The starting design was a 64-residue helical minibinder directed against a tetratricopeptide repeat protein from Actinomycetes. All structures and binding effects described here were computed estimates and would need experimental confirmation.

Target sequence: MIQGQDCSFDSSGNDPGRPHGDVYDWFQRGSRLLKEGSPAAAAALLERAAEAEPESRSIREALARAQFNSRQYARAVDSFRLIVAANPTEDYAYFGLGLSLWRTGDMEAAQEPLAIAVAMRPDQRHYVSALNSVRATLRARRAS

Starting design: DREKNEAFLSKARAIASNDDLSPETKAEAIRALVRVFRSEPGFTLSPESLRTAERYLEEFERQA

Structure prediction before any mutation:
């Protein structure tokens, strides 16, 4: 470990107002909070990490999960959309997007991402179940 | 491009053979698969991949 450096300003960063640590510290702490069942606190830290490294796949994925688990469904929709735009074959992200849209009440919009998740991984029974449930609910609404 | 077309065909076959899916759901999944693979920049589905998707859709429409 290197000692005696100015940790606040030592890295190649030129951002002296940052809290102690860097984006990896925020990511690690946020991921731990999510694992420990504190998703709202996790989302707050992971949002800071995502602002620092907006292209990081790992941070974006963790943030999306934290937002969903803390019931920030509209924000989770935005986060999952960014993931699928960057990686258009990520079945879990289409599934997360569909569930998030369902939670916001937009069941019509949830169908396409759920259908894509099923298309990517038709072996995943929970993807098929989610799509079937959304379709059944929409059919019942139309019948009433 | 060859690897991506092979992945497309593999997933299309998995959809078609899945007994937990209704013909209508299989058709929607195939259409979704085509949309996703077509959306990738710089990639074009081969004529074989497109013909295969079309044949599956025709089959599922007959079953529906």
């Amino acid at each position: 470990m290197i000692q005696g450096q100015d940790c606040s300003f030592d890295s190649s960063g030129n951002d002296p107002g940052r809290p102690h640590g860097d984006v990896y510290d925020w990511f690690q702490r946020g991921s731990r909070l999510l694992k420990e069942g504190s998703p709202a606190a996790a989302a707050a830290l992971l949002e800071r990490a995502a602002e620092a490294e907006p292209e990081s796949r790992s941070i974006r994925e963790a943030l999306a999960r934290a937002q969903f688990n803390s019931r920030q469904y509209a924000r989770a929709v935005d986060s999952f959309r960014l993931i699928v735009a960057a990686n258009p074959t990520e079945d879990y992200a289409y599934f997360g997007l569909g569930l998030s849209l369902w939670r916001t009440g937009d069941m019509e919009a949830a169908q396409e991402p759920l259908a894509i998740a099923v298309a990517m991984r038709p072996d995943q029974r929970h993807y098929v179940s989610a799509l079937n449930s959304v379709r059944a609910t929409l059919r019942a609404r139309r019948a009433s | 491009d060859r690897e991506k077309n092979e992945a497309f065909l593999s997933k299309a076959r998995a959809i078609a053979s899945n007994d937990d899916l209704s013909p209508e759901t299989k058709a929607e999944a195939i259409r979704a698969l085509v949309r996703v693979f077509r959306s990738e920049p710089g990639f074009t589905l081969s004529p074989e991949s497109l013909r295969t998707a079309e044949r599956y859709l025709e089959e599922f429409e007959r079953q529906a």

The binder met the target with its first two helices and the connecting loop. From helix 1, K11 lay against target M120 and hydrogen-bonded to its backbone, while I15 rested on A119 and P122. In the loop, N18 hydrogen-bonded to the backbone of target P122, D20 paired with R125, and L21 touched V128. From helix 2, A29, A32, L33 and V36 covered a nonpolar patch formed by target A115, I116, A119 and M120. On either side, binder E24 and E28 formed salt bridges with target R135, and binder R35 with target E112. Each candidate was built on, and compared with, the best design so far, termed the template.

The first candidate combined L21I and R35V, and its predicted affinity for the target was lower than the template's. Binder L21 had rested on target V128, and R35 had paired with E112. Isoleucine kept the nonpolar character but branched closer to the backbone, whereas valine offered neither the reach nor the charge of arginine. The candidate could not be placed reliably, so its new contacts were unknown.

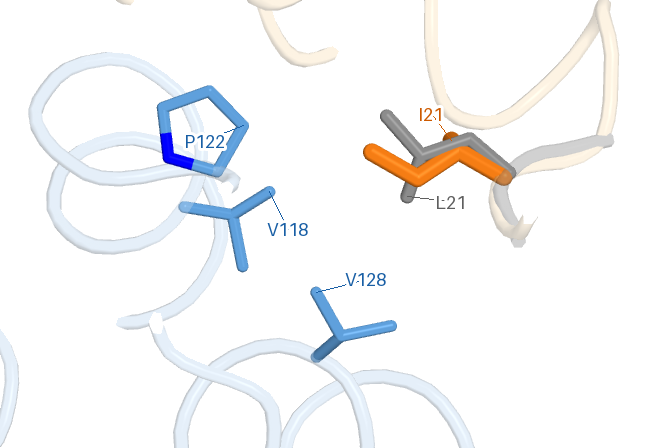
L21I with target V118, P122 and V128; in the close-ups, the old side chain is gray, the new one orange and the target's residues blue. Only one of the repeated predictions is pictured each time, with dashes for its possible hydrogen bonds; only those that persist from model to model count as bonds in the text.

For D20N with L33V, computed affinity was far below that of the template. Asparagine removed the charge with which binder D20 had engaged target R125. Valine shortened the side chain that had met A119 and was also less suited to a helix than leucine. Either change could have contributed, but no dependable binding arrangement emerged to distinguish them.

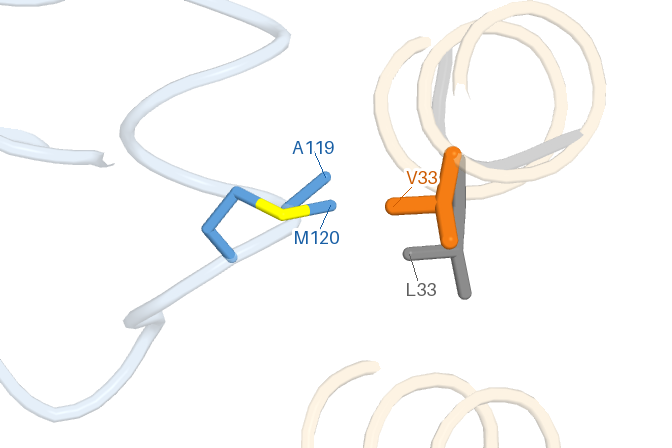
L33V with target A119 and M120, the candidate overlaid on the template's pose.

E24K and E28R together were predicted to reduce affinity greatly relative to the template. Both glutamates of binder helix 2 had formed salt bridges with target R135, and both became positively charged. Replacing attraction with repulsion was a plausible cause, although the position of the altered binder was uncertain.

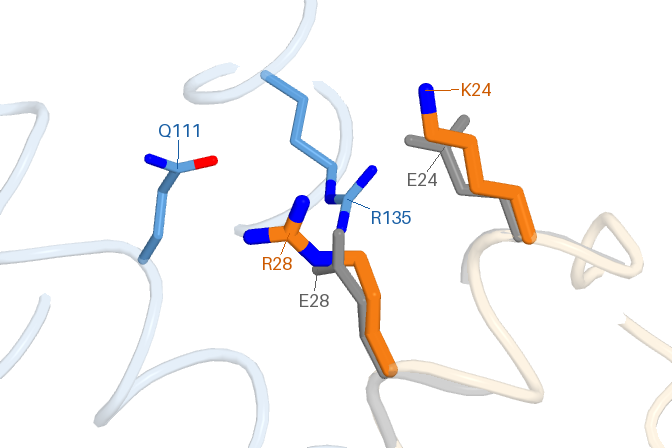
E28R and E24K with target Q111 and R135, the candidate overlaid on the template's pose.

In the case of A29S with V36L, modelled binding became weaker. Binder A29 had faced target A119, and V36 had sat against I116 and M120. Serine brought a hydroxyl to a nonpolar surface, and leucine changed both the length and the branching at position 36. Without a trustworthy model of the complex, neither could be singled out.

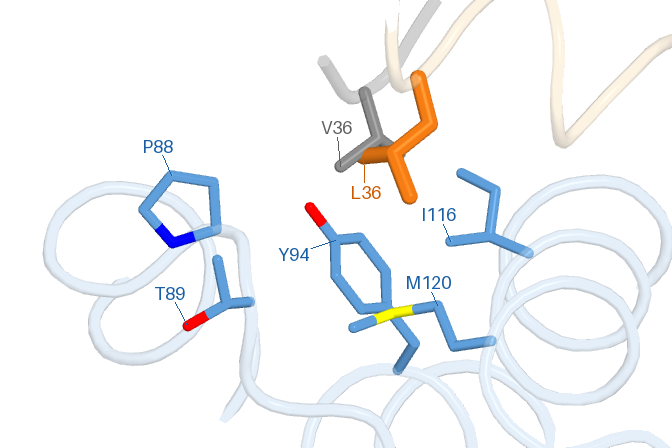
V36L with target P88, T89, Y94, I116 and M120.

Next to the template, the candidate carrying I15M and R35Y was expected to bind far worse. Flexible methionine replaced the branched isoleucine that had lain on target A119 and P122, while tyrosine could not reproduce the salt bridge to E112. Poorer packing and lost charge pairing were both possible, but the new contacts could not be established.

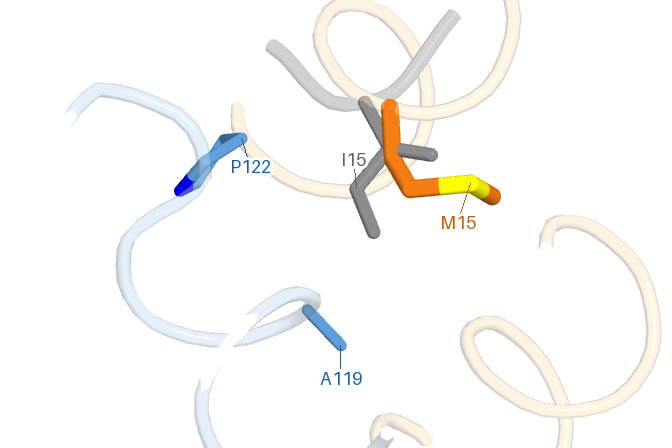
I15M with target A119 and P122.

The predicted affinity of the L21F and E28H candidate was much lower than the template's. Phenylalanine put a rigid ring in the binder loop where leucine had met target V128. Histidine, largely uncharged at neutral pH, was a poor substitute for the glutamate paired with R135. Its placement was too uncertain to show which mattered more.

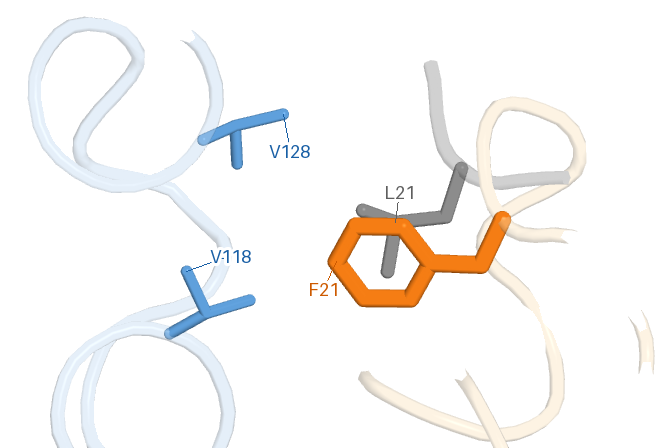
L21F with target V118 and V128.

With K11S and I15S, computed affinity fell below that of the template. These neighbours on binder helix 1 had together covered target A119, M120 and P122. Two short, polar serines would be expected to leave that surface more exposed and to fall short of the M120 backbone, though no reliable complex was available to confirm this.

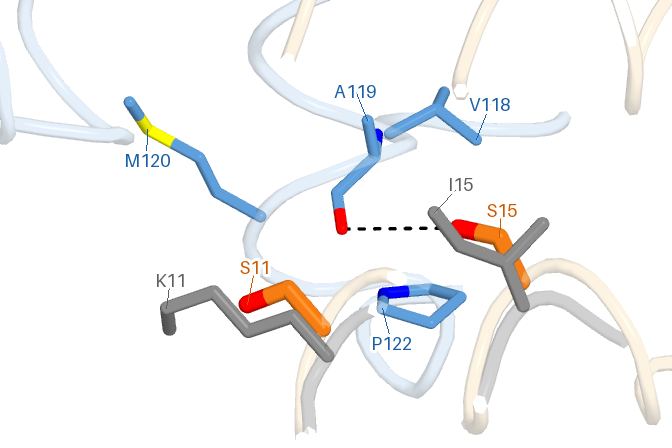
I15S and K11S with target V118, A119, M120 and P122.

K11F and I15M, at the same positions, were predicted to lower affinity sharply compared with the template. Both new side chains were large and nonpolar, but phenylalanine could not donate lysine's hydrogen bond to target M120, and methionine offered A119 and P122 a different shape. The binding arrangement was again unresolved. Taken with the serine pair, the result suggested that bulk and hydrophobicity alone did not satisfy this face.

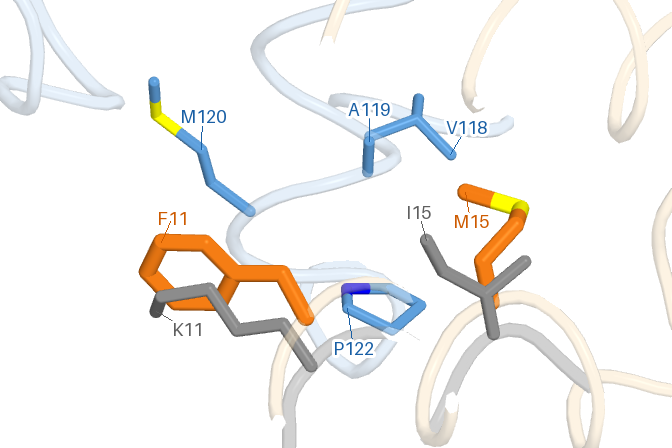
I15M and K11F with target V118, A119, M120 and P122.

When it came to A14N with E40I, predicted binding improved greatly. Binder position 14 only grazed target P122, whether as alanine or asparagine. E40, in the loop after helix 2, had made no consistent contact, whereas I40 settled against target P88. Binder L33 also gained contact with M120, although K11 lost its hydrogen bond to that residue's backbone. Isoleucine on the nonpolar proline ring offered the more evident explanation, but the substitutions were not tested separately. Both were carried forward in the new template.

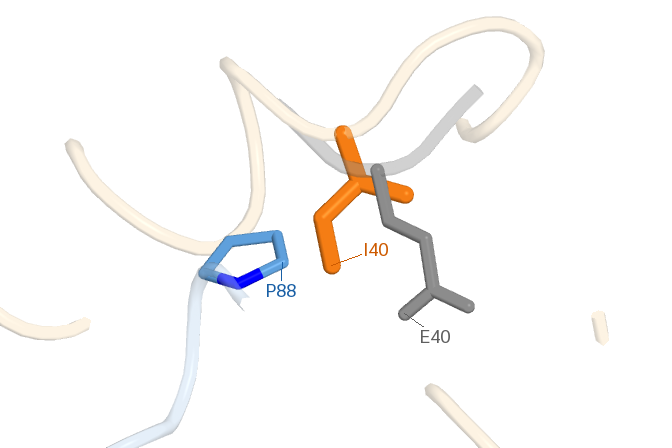
E40I with target P88.

Against this template, the candidate with A7E and A32L was expected to bind far better. Binder A7 had not engaged the target, and E7 merely brushed T89. L32 met the same target residues as the alanine had, A115 and I116, but with a larger nonpolar side chain that probably covered them more fully. The K11 hydrogen bond to M120 returned, while binder E24 lost its salt bridges to R135 and R139, so those pairings appeared dispensable here. This candidate became the template, with both substitutions retained.

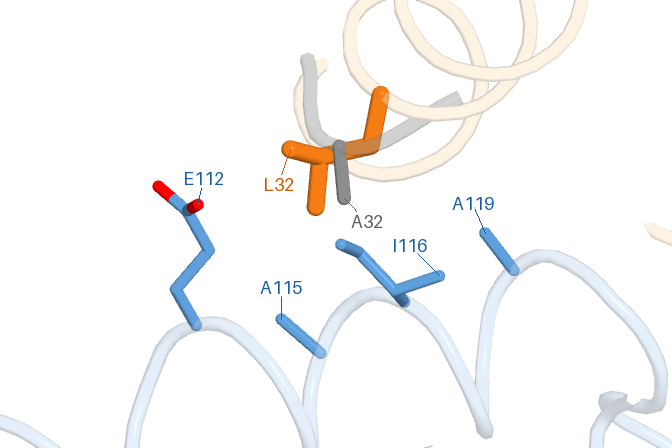
A32L with target E112, A115, I116 and A119.

The candidate combining S10G and A29S had about the same predicted affinity as the template, which was kept. Binder position 10 had no lasting contact with the target before or after, and S29 lay against target A119 as alanine had. Serine was evidently small enough to fit, which hinted that V36L had been the liability in the earlier pairing with A29S, although the template had since changed.

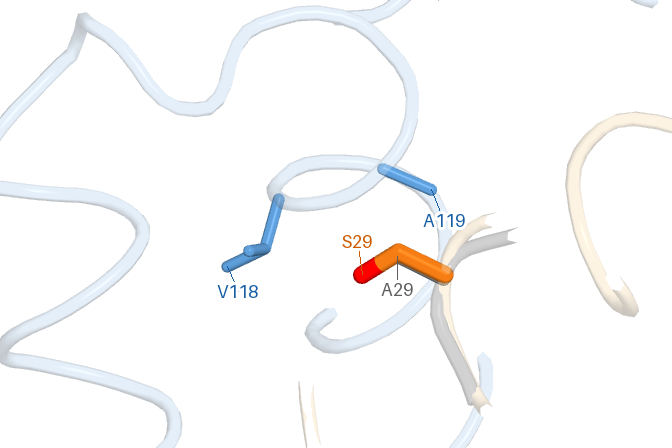
A29S, from the S10G and A29S candidate, with target V118 and A119.

For D20L with A29S, computed affinity was similar to the template's. Binder D20 no longer held its initial salt bridge in this template, and leucine found no partner either. S29 again met target A119. Binder L33 lost contact with M120, and V36 with P88 and M120, and the contacts did not explain why this cost so little. Neither substitution was adopted.

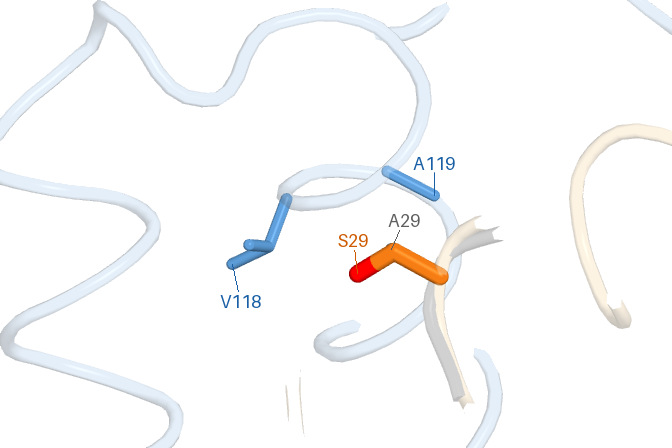
A29S, from the D20L and A29S candidate, with target V118 and A119.

K11N and F37E were predicted to reduce affinity severely relative to the template. Binder K11 had both lain along target M120 and hydrogen-bonded to its backbone, whereas the shorter asparagine scarcely reached it. F37, on helix 2, had covered T89 and M120, but the charged glutamate made no stable contact. Although binder L33 picked up A119, the pair withdrew two side chains from M120, which probably accounted for the loss.

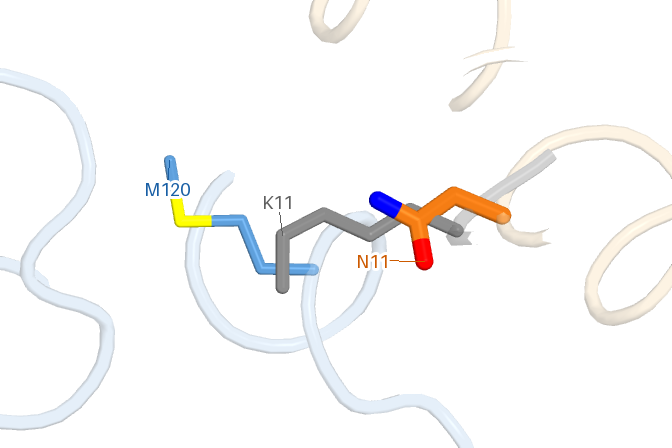
K11N with target M120.

As for S39G with R51A, modelled binding stayed roughly where it was, and the template remained. Binder S39, at the end of helix 2, had only skimmed target P88, and glycine gave up that marginal contact. Position 51, on helix 3, did not engage the target as arginine or alanine. Neither side chain appeared important to the interface.

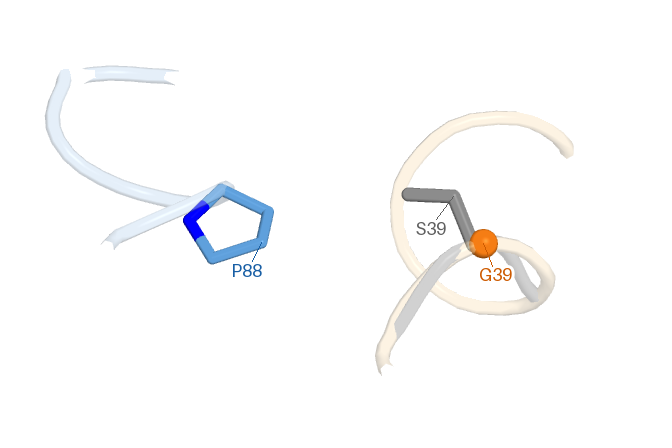
S39G with target P88.

Next to the template, the L21D and V36R candidate was expected to bind far more weakly. Binder L21 had rested on target V118 and V128, and V36 had nestled among P88, I116 and M120. Both substitutions put a charge against nonpolar surface, where shedding water would be costly, and arginine added considerable bulk. This remained an inference, since the candidate could not be positioned with confidence.

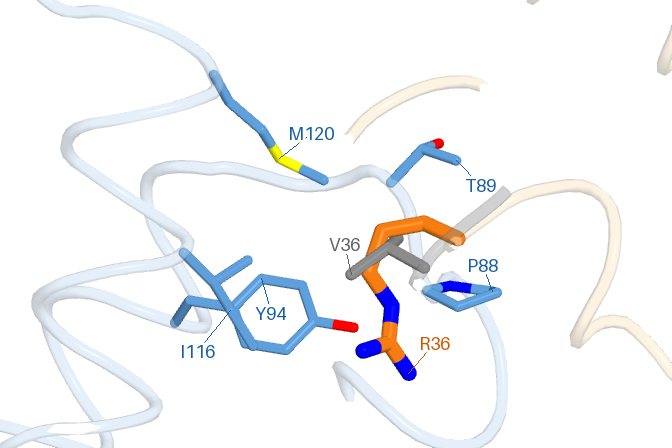
V36R with target P88, T89, Y94, I116 and M120.

The predicted affinity of the N18S and R35K candidate was comparable to the template's. In the binder loop, S18 lost the hydrogen bond that asparagine had made to target P122 and kept only a glancing contact. K35 preserved the salt bridge to E112, which binder L32 now also touched. Either basic residue thus seemed adequate at position 35, and the loop hydrogen bond did not seem essential. The template was unchanged.

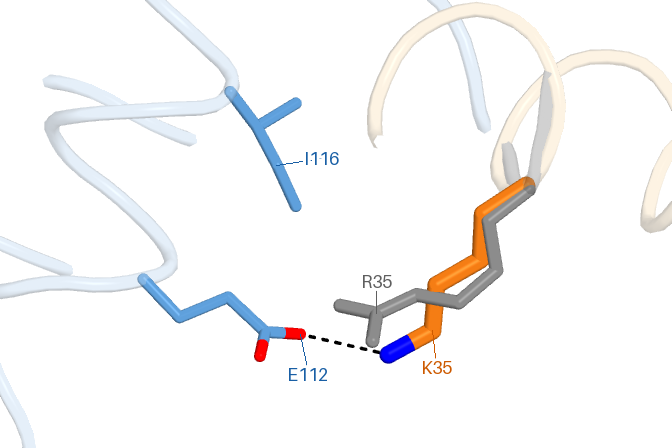
R35K with target E112 and I116.

With L21F and F37M, computed affinity was lower than the template's. Binder F21 kept leucine's contacts with target V118 and V128 and added P122. M37, however, did not hold the contacts that phenylalanine had made with T89 and M120, and the K11 hydrogen bond disappeared. Losing the aromatic ring at position 37 was a plausible cause, consistent with the F37E candidate, but L21F had also appeared in an earlier unfavorable pair and could have contributed.

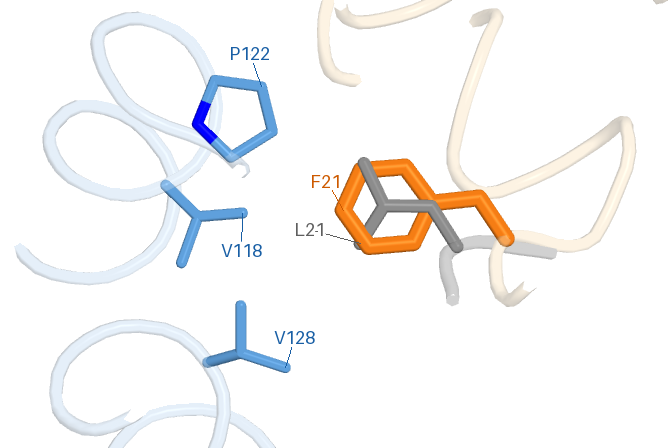
L21F with target V118, P122 and V128.

N18R and L32A, compared with the template, were predicted to reduce affinity. Binder R18 lay against target P122 and D123 in place of asparagine's backbone hydrogen bond, and the restored A32 still met A115 and I116, with less bulk. Elsewhere, binder E28, L33 and V36 gained contacts with A115, A119 and Y94, respectively, but L33 and F37 came away from M120 and K11 lost its hydrogen bond. The binder seemed to have shifted, perhaps for want of leucine's support, though an effect of the arginine could not be excluded.

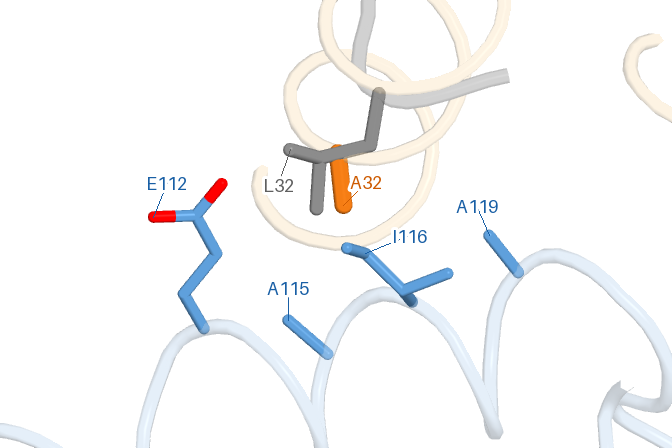
L32A with target E112, A115, I116 and A119.

The best design overall was therefore the template carrying A7E, A14N, A32L and E40I. It was predicted to bind far better than the starting design, and its interface was modelled with confidence.

Final design: DREKNEEFLSKARNIASNDDLSPETKAEAIRLLVRVFRSIPGFTLSPESLRTAERYLEEFERQA

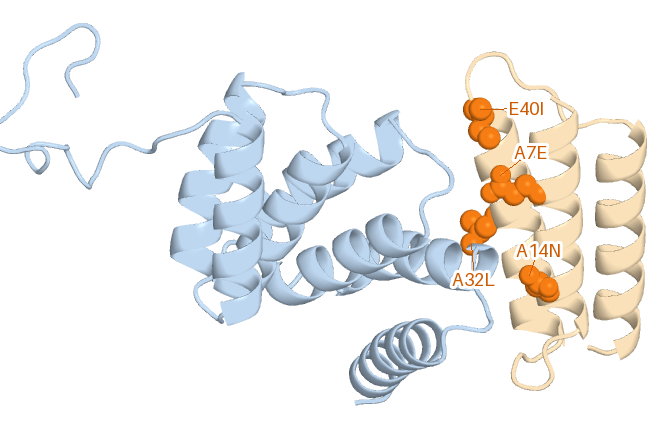
The whole final complex, with the target in pale blue, the binder in pale orange and the side chains that differ from the start as orange spheres.

Overall, the predictions favored a binder that closely covered the target's nonpolar surface from A115 to M120 and extended onto P88 and T89. Target M120 was central, being met by binder K11, L33, V36 and F37. The preferred side chains were leucine at 32 against A115 and I116, leucine at 33, compact valine at 36, an aromatic ring at 37 and isoleucine at 40 against P88. Toward the other end, the favored design had isoleucine at 15 and a small residue at 29 facing A119, with leucine at 21 on V118 and V128. Its main polar partners were a long lysine at 11 reaching the M120 backbone, an acid at 28 for R135, and arginine or lysine at 35 for E112. Binder positions 10, 20, 39 and 51 tolerated the substitutions tried, as did position 18 with serine.

The predictions disfavored charges at nonpolar positions 21, 36 and 37, positive residues facing R135, loss of the basic residue opposite E112, and side chains that withdrew from M120. Because every candidate carried two substitutions, these preferences for individual positions remained inferences.